# Designing a nanobody against a DksA/TraR zinc finger protein

A lone tyrosine, the only aromatic residue of the site, sits on a target helix among leucines, a methionine and several charged side chains. The target is a zinc finger DksA/TraR C4-type domain-containing protein from Verrucomicrobiota, and the binder is a nanobody. All structures and outcomes here come from computation, not experiment.

Target sequence: MDASQIKALKEKVQAMLKELEAELHASAGDEAVVTLDTSIGRLSRMDAMQQQQMALELKRRKEQYRLRLENALKRIDQGTYGRCGRCKGLITAERLEIQPDAVLCVRCAAPKYR

Starting nanobody: EVQLVESGGGLVKPGGSLRLSCAASGFTFSLYVMAWFRQAPGKEREFVSAIFLLGGTEYADSVKGRFTISRDNAKNSLYLQMNSLRAEDTAVYYCAAAFAGPDLNDMDYWGQGTLVTVSS

Modelled complex:
């Protein structure tokens, strides 16, 4: 990526981070489980517990992504953004447009097998 | 409450075109990867296309060059322009959303689907 492409991506990542932080703050006390308001039995309470676990996992993924985006911004400021942490080669622009928090190129991120 | 509502399906002749829409609500649309999947009768649901947060796109090989995915974050809307339709494109098309990750195997939300029939 050239300098103008990195600047444009930085602005997009900053906007995404601002929205994500606002969403996390707004939901901090609002992780509502579906409230059981009828005489629903044990099976329906188990469904509500499953929905709560799915919501907590989504919150964890959002918090992890926030940290990854902050790390991406730090690498932009340090001049190391778009460099693979393993082979030091370039991470492609196409990969960064899909995953702006990427720290490894496609080759180094691939699982070892065969 | 999260809702994904597809529209624009219908009956079309081979070689024709359709434009599908998906209206989203109940989540921060701009933070989600949006995707289209389809399911033909008696088959497993299959990936069609995805559009990522920064505008990157992916397509299944079977639709590449014929279908175009797009999004309008201001309208909370996802689109699929389908050109050069073939009989094998007949399926129920589903809108799907996943928070921010590149893993399209773990979609968080699904729409009810819209039927596309390609037939003479």
């Amino acid at each position: 990526m050239d300098a103008s492409q990195i600047k444009a991506l930085k602005e997009k990542v900053q906007a995404m981070l601002k929205e994500l932080e606002a969403e996390l703050h707004a939901s901090a006390g609002d992780e509502a489980v579906v409230t059981l308001d009828t005489s629903i039995g044990r099976l329906s309470r188990m469904d509500a517990m499953q929905q709560q676990q799915m919501a907590l996992e989504l919150k964890r993924r959002k918090e992890q992504y926030r940290l990854r985006l902050e790390n991406a911004l730090k690498r932009i400021d340090q001049g190391t953004y778009g460099r693979c942490g393993r082979c030091k080669g370039l991470i492609t622009a196409e990969r960064l447009e899909i995953q702006p928090d990427a720290v490894l190129c496609v080759r180094c991120a691939a699982p070892k097998y065969r | 409450e999260v809702q994904l509502v597809e529209s624009g399906g219908g009956l079309v002749k081979p070689g024709g075109s359709l434009r599908l829409s998906c209206a989203a609500s109940g989540f921060t649309f701009s933070l989600y990867v949006m995707a289209w999947f389809r399911q033909a009768p008696g088959k497993e649901r299959e990936f069609v296309s995805a559009i990522f947060l920064l505008g990157g796109t992916e397509y299944a090989d079977s639709v590449k060059g014929r279908f175009t995915i797009s999004r309008d974050n201001a309208k909370n809307s996802l689109y699929l322009q389908m050109n050069s339709l073939r009989a094998e494109d007949t399926a129920v098309y589903y809108c799907a959303a996943a928070f921010a990750g590149p893993d399209l195997n773990d979609m968080d939300y699904w729409g009810q689907g819209t039927l596309v029939t390609v037939s003479s």

Numbering runs sequentially along each chain, with no antibody scheme. In the starting binder's CDR3, F99 lies against that tyrosine, Y65, and target L20, L58, R61 and K62, while A100 also meets Y65 and D108 forms a salt bridge with R61. In CDR1, T28 and S30 hydrogen bond to target E23 and E19 respectively, and L31 rests on E19 and L20. CDR2 covers a patch that includes target M16 and I98.

Each variant is made from, and compared with, the best design so far, called the reference.

Variant 1. With F to I at position 52 and L to D at position 54, both in CDR2, the design scores far below the start. In the reference, F52 rests on target I98, and L54 on L9, K12, M16, E97 and P100. The variant has no reliable placement. Burying aspartate's charge where leucine sat is plausibly costly, but either edit could be responsible.

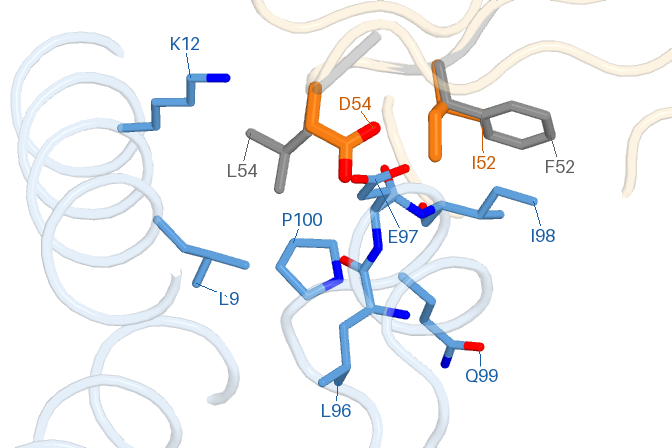
L to D at 54 and F to I at 52 are overlaid on the earlier pose near target K12, I98 and P100, with old side chains gray, new ones orange and target residues blue. These views use one predicted model apiece and draw its polar contacts as dashes; only those that persist from model to model count as bonds in the text.

Variant 2. F to W at position 99 is predicted to destabilize the complex greatly. The phenylalanine fits among target L20, L58, R61, K62 and Y65, where even the charged residues offer long hydrocarbon stems. With tryptophan the binding arrangement becomes uncertain, which suggests that the double ring is too large for this space.

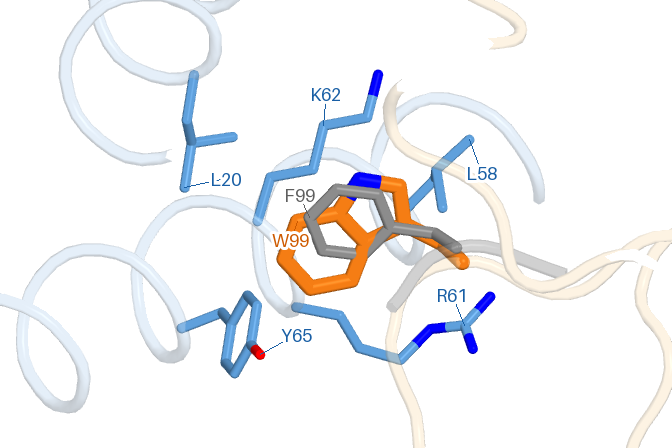
F to W at 99 is shown among target L20, L58, R61, K62 and Y65.

Variant 3. F to Y at position 52 scores about level with the reference and is not kept. Both rings lie against target I98, so the added hydroxyl appears to be tolerated without contributing much.

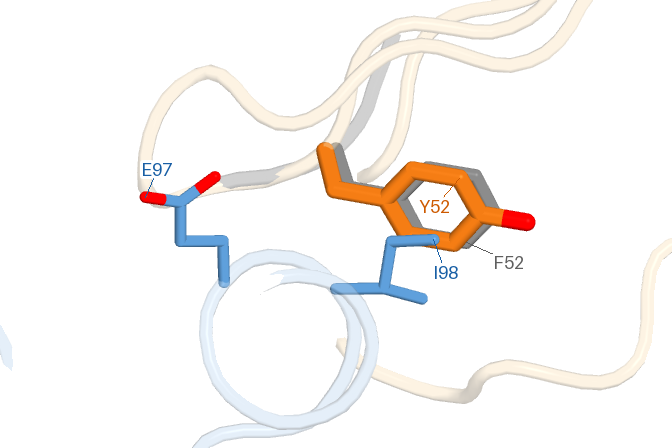
F to Y at 52 appears beside target E97 and I98.

Variant 4. L to F at position 53, in CDR2, comes out behind in the prediction. Leucine contacts target M16, whereas phenylalanine also reaches Y65 and P100. Touching more of the target need not mean fitting it better, and the rigid ring may crowd this spot.

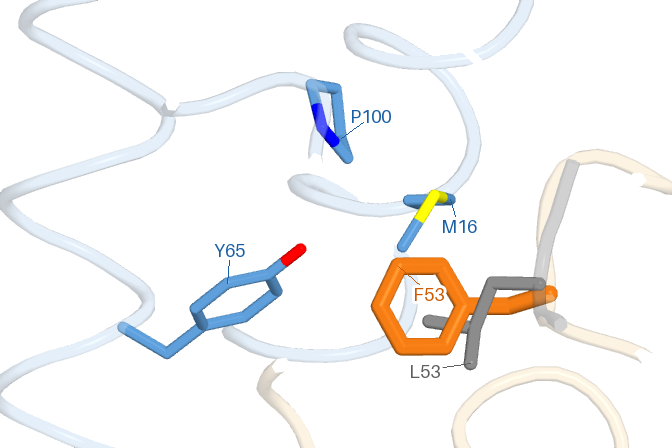
L to F at 53 is drawn with target M16, Y65 and P100.

Variant 5. G to S at position 56, in CDR2, scores above the reference and replaces it. Both residues only graze target E97 and I98, and binder E58 loses its contact with I98, so the contacts do not explain the gain. Serine allows fewer backbone conformations than glycine and may steady the loop.

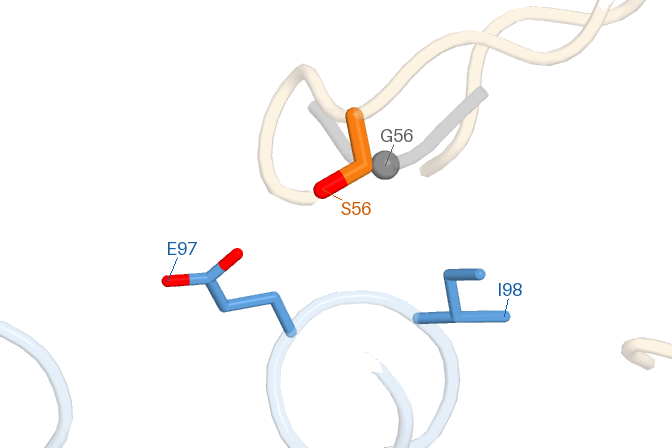
G to S at 56 is shown near target E97 and I98.

Variant 6. F to Y at position 99, P to Y at position 102 and D to P at position 108 together leave the design far behind in the prediction. In the reference CDR3, F99 fills its pocket and makes a backbone hydrogen bond to target R61, P102 meets Q99, and D108 pairs with R61. The variant cannot be placed with confidence. Proline cannot form the salt bridge, though its share of the loss is unknown.

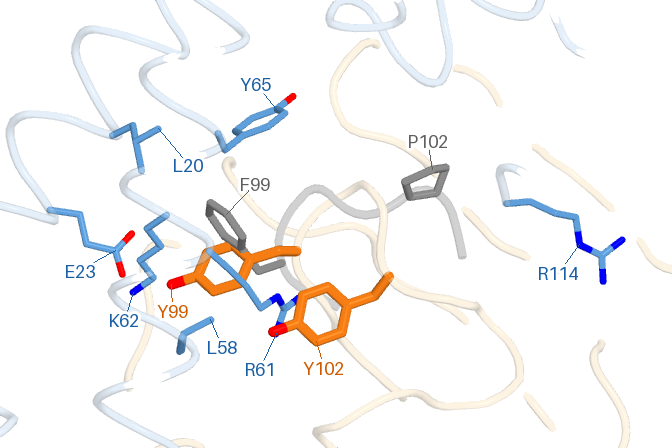
F to Y at 99 and P to Y at 102 are overlaid on the earlier pose, with target L20, R61, Y65 and R114.

Variant 7. The pairing of F to Y at position 52 with G to A at position 101 is predicted to stabilize the complex, and both edits are carried forward. Y52 keeps the contact with target I98, and CDR3 residue 101 makes no consistent contact before or after. The earlier neutral result for tyrosine hints that alanine helps, perhaps by stiffening CDR3, but alanine is not tested alone.

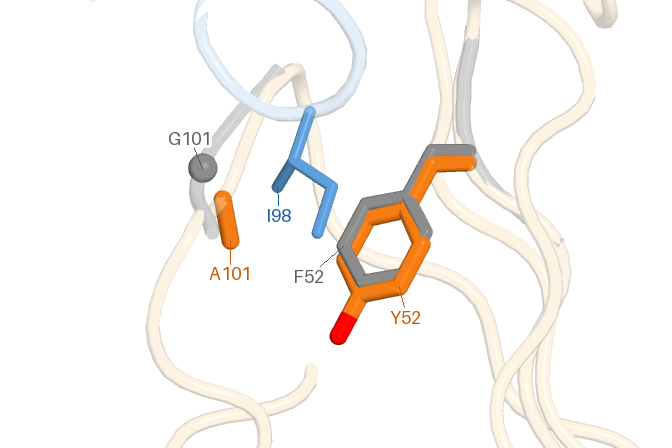
F to Y at 52 and G to A at 101 appear with target I98.

Variant 8. L to H at position 31 plus Y to L at position 32, both in CDR1, scores far below the reference. There, L31 lies across target M16, E19 and L20, while Y32 only brushes L58 and K62. No dependable pose emerges for the variant. Polar histidine may suit the methionine and leucine poorly, although the lost tyrosine could also matter.

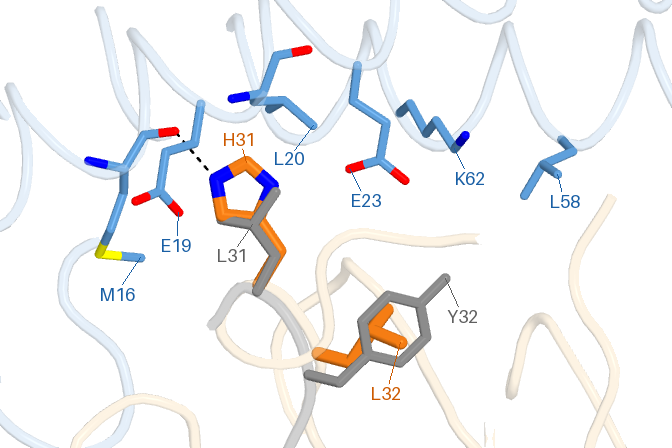
L to H at 31 and Y to L at 32 are shown with target M16, E19, L20, L58 and K62.

Variant 9. A large destabilization is predicted for L to K at position 31, Y to I at position 32 and L to I at position 54. These replace the same CDR1 pair, along with the leucine that now touches target K12, E97 and P100. The new contacts are too uncertain to read. Lysine might seem a good partner for target E19, but it would also bring a charge close to nonpolar M16 and L20.

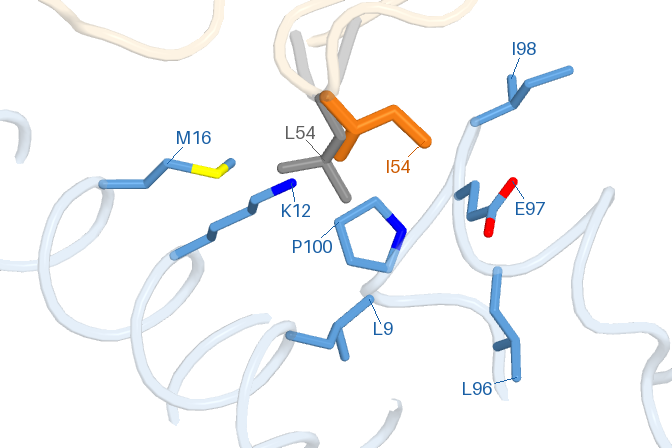
L to I at 54 is overlaid on the earlier pose near target K12, M16, E97 and P100.

Variant 10. F to I at position 99 comes out far behind in the prediction. The ring that sat between target L20, L58, R61, K62 and Y65 is gone, and the binder has no convincing placement. Since both larger tryptophan and smaller isoleucine fare badly, the pocket seems to select for phenylalanine's size and flat shape, beyond simple hydrophobicity.

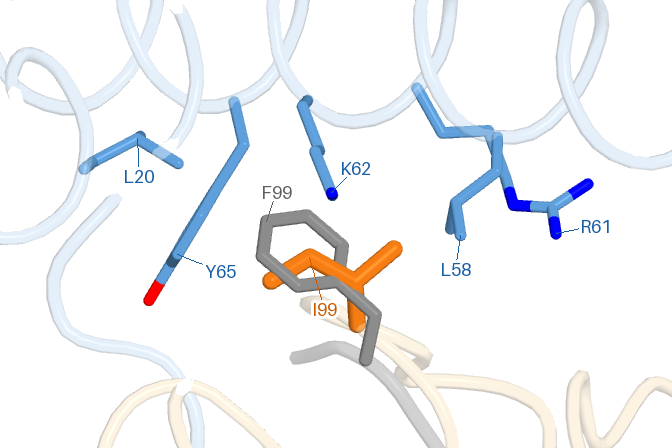
F to I at 99 is drawn among target L20, L58, R61, K62 and Y65.

Variant 11. Combining Y to A at position 32, Y to S at position 52 and F to R at position 99 gives a design that scores far below the reference. Each CDR loses a ring: one skimming target L58 and K62, one on I98, and one in the Y65 pocket. The resulting pose is unreliable. Arginine could be repelled by target R61 and K62, but the edits cannot be separated.

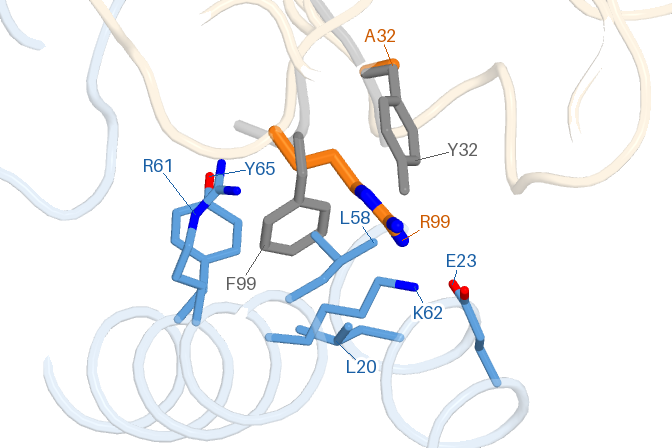
F to R at 99 and Y to A at 32 are overlaid on the earlier pose near target L58, R61, K62 and Y65.

Variant 12. L to V at position 53 with L to Q at position 54 is predicted to destabilize the complex severely. In the reference, L53 touches target M16, and L54 touches K12, E97 and P100. The variant's position on the target is unresolved. As in variant 1, a polar residue at 54 is a reasonable suspect, again with a companion edit clouding the case.

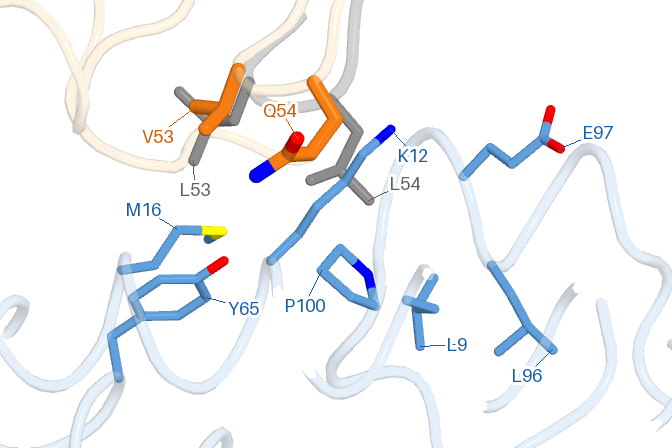
L to Q at 54 and L to V at 53 are overlaid on the earlier pose near target K12, M16, E97 and P100.

Variant 13. V to T at position 33, L to P at position 53 and P to G at position 102 come out ahead in the prediction, and all three enter the reference. Residue 33, in CDR1, has no lasting target contact in either form. P53 only grazes target M16, G102 gives up Q99, and F99 loses its backbone hydrogen bond to R61. In exchange, binder L54 gains contact with M16, and S56 and A101 settle against I98. The loops may be reseating as one gains a proline and another loses one, but no single edit can take the credit.

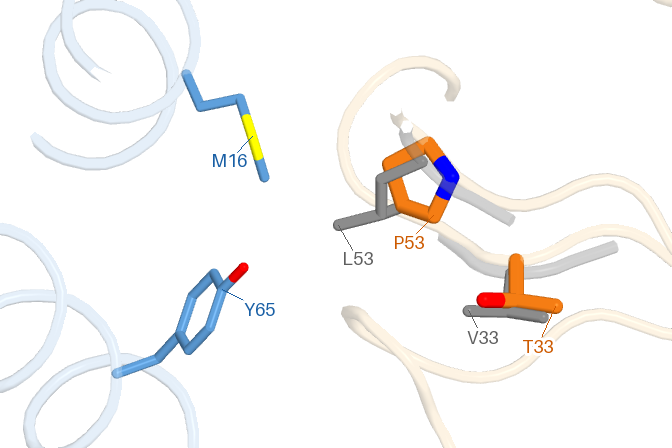
L to P at 53 and V to T at 33 appear with target M16 and Y65.

Variant 14. With A to M at position 100 and A to V at position 101, the design scores far below the new reference. M100 keeps target Y65 and adds M16, but V101 barely reaches Q99, where alanine lay against both I98 and Q99. This stretch of CDR3 may need small side chains to sit close to the target.

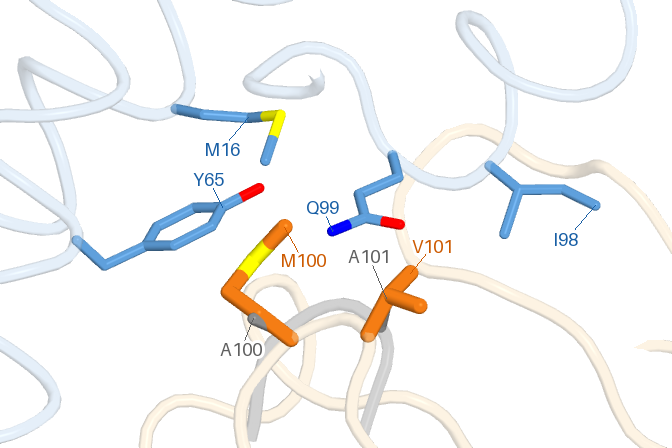
A to M at 100 and A to V at 101 are shown with target M16, Y65, I98 and Q99.

Variant 15. L to Y at position 31 falls far behind in the prediction. Tyrosine keeps target L20 and gains contact with E23, including a hydrogen bond, but leaves M16 and E19. Elsewhere, binder F99 loses L20 and S56 loses I98. The larger ring apparently shifts the binder, at a cost that the new hydrogen bond does not repay.

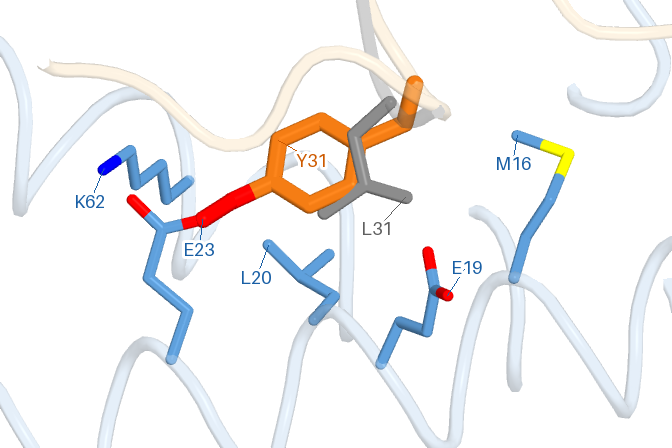
L to Y at 31 is drawn with target M16, E19, L20 and E23.

Variant 16. L to I at position 54, this time alone, is predicted to destabilize the complex greatly. Isoleucine retains target K12, E97 and P100 and adds L9 and a backbone hydrogen bond to K12, but loses M16. Binder S56 trades its I98 contact for a hydrogen bond to the E97 backbone. Isoleucine branches closer to the main chain than leucine, which probably spoils the fit against M16 and I98.

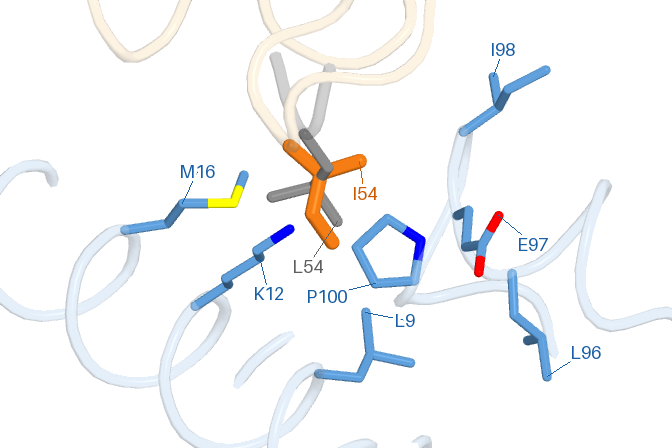
L to I at 54 is shown among target L9, K12, M16, E97 and P100.

Variant 17. Y to L at position 52 scores far below the reference. Leucine still touches target I98, but binder S56 loses I98, and A101 loses both I98 and Q99. The aromatic ring seems to support the packing of its neighbours as well as making its own contact.

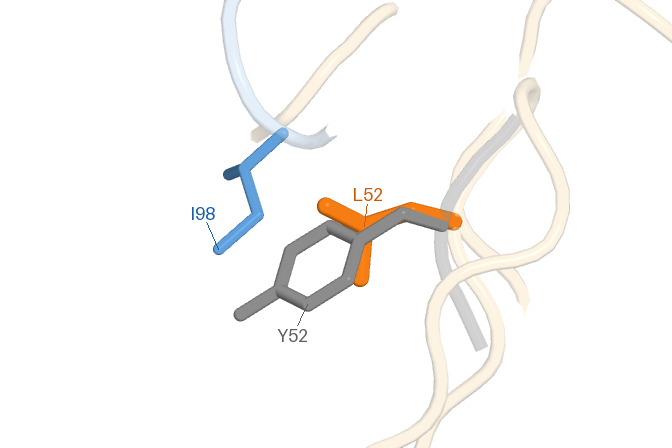
Y to L at 52 appears beside target I98.

Variant 18. S to F at position 30 with Y to W at position 52 comes out behind in the prediction. F30 exchanges serine's hydrogen bond to target E19 for packing against A15, M16 and E19, while W52 stays on I98. The cause could be the lost hydrogen bond or the extra bulk at either position.

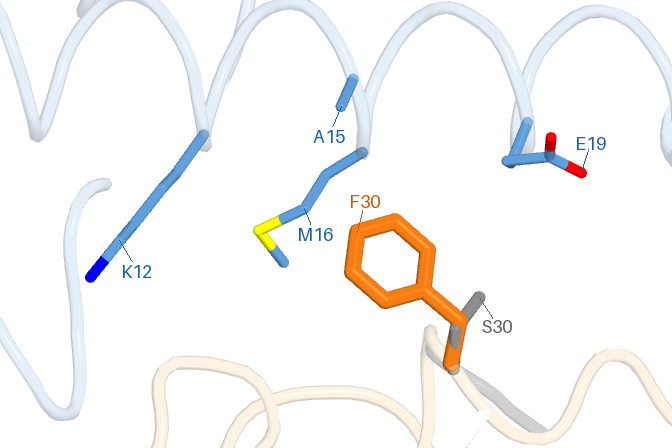
S to F at 30 is drawn with target K12, A15, M16 and E19.

The best design overall is variant 13, which scores far above the start. It carries V to T at position 33, F to Y at position 52, L to P at position 53, G to S at position 56, G to A at position 101 and P to G at position 102.

Final nanobody: EVQLVESGGGLVKPGGSLRLSCAASGFTFSLYTMAWFRQAPGKEREFVSAIYPLGSTEYADSVKGRFTISRDNAKNSLYLQMNSLRAEDTAVYYCAAAFAAGDLNDMDYWGQGTLVTVSS

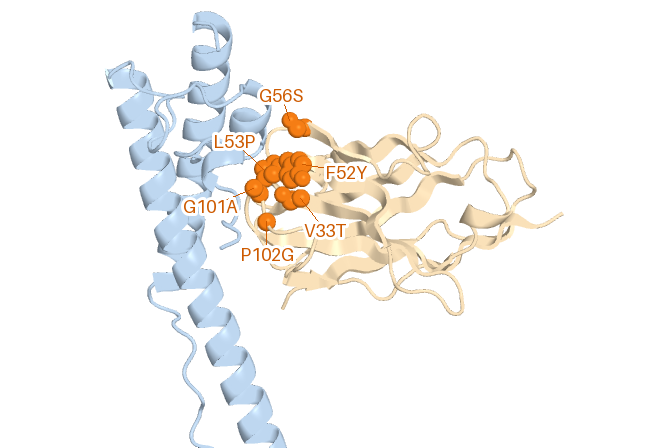
The final complex is shown with the target pale blue, the binder pale orange and the side chains that differ from the start as orange spheres.

For this target, the predictions favor a binder anchored by phenylalanine at 99 in the pocket beside target Y65, leucine at 31 across M16, E19 and L20, and leucine at 54 among K12, M16, E97 and P100. They also favor tyrosine or phenylalanine at 52 against target I98, with serine at 56 and alanines at 100 and 101 lying close to the surface. Binder T28, S30 and D108 supply polar partners for target E23, E19 and R61, though none is tested alone.

The predicted gains come from edits around the anchors, each time including a glycine or proline change that may alter loop shape. The predictions argue against resizing or rebranching the anchors and against removing the ring at 52. Less certainly, since the evidence comes from combined edits, they disfavor polar or charged anchors and bulk at 100 and 101. Extra contact, as with phenylalanine at 53, is not enough by itself, and a new hydrogen bond is best avoided if it costs the packing on target M16 and I98.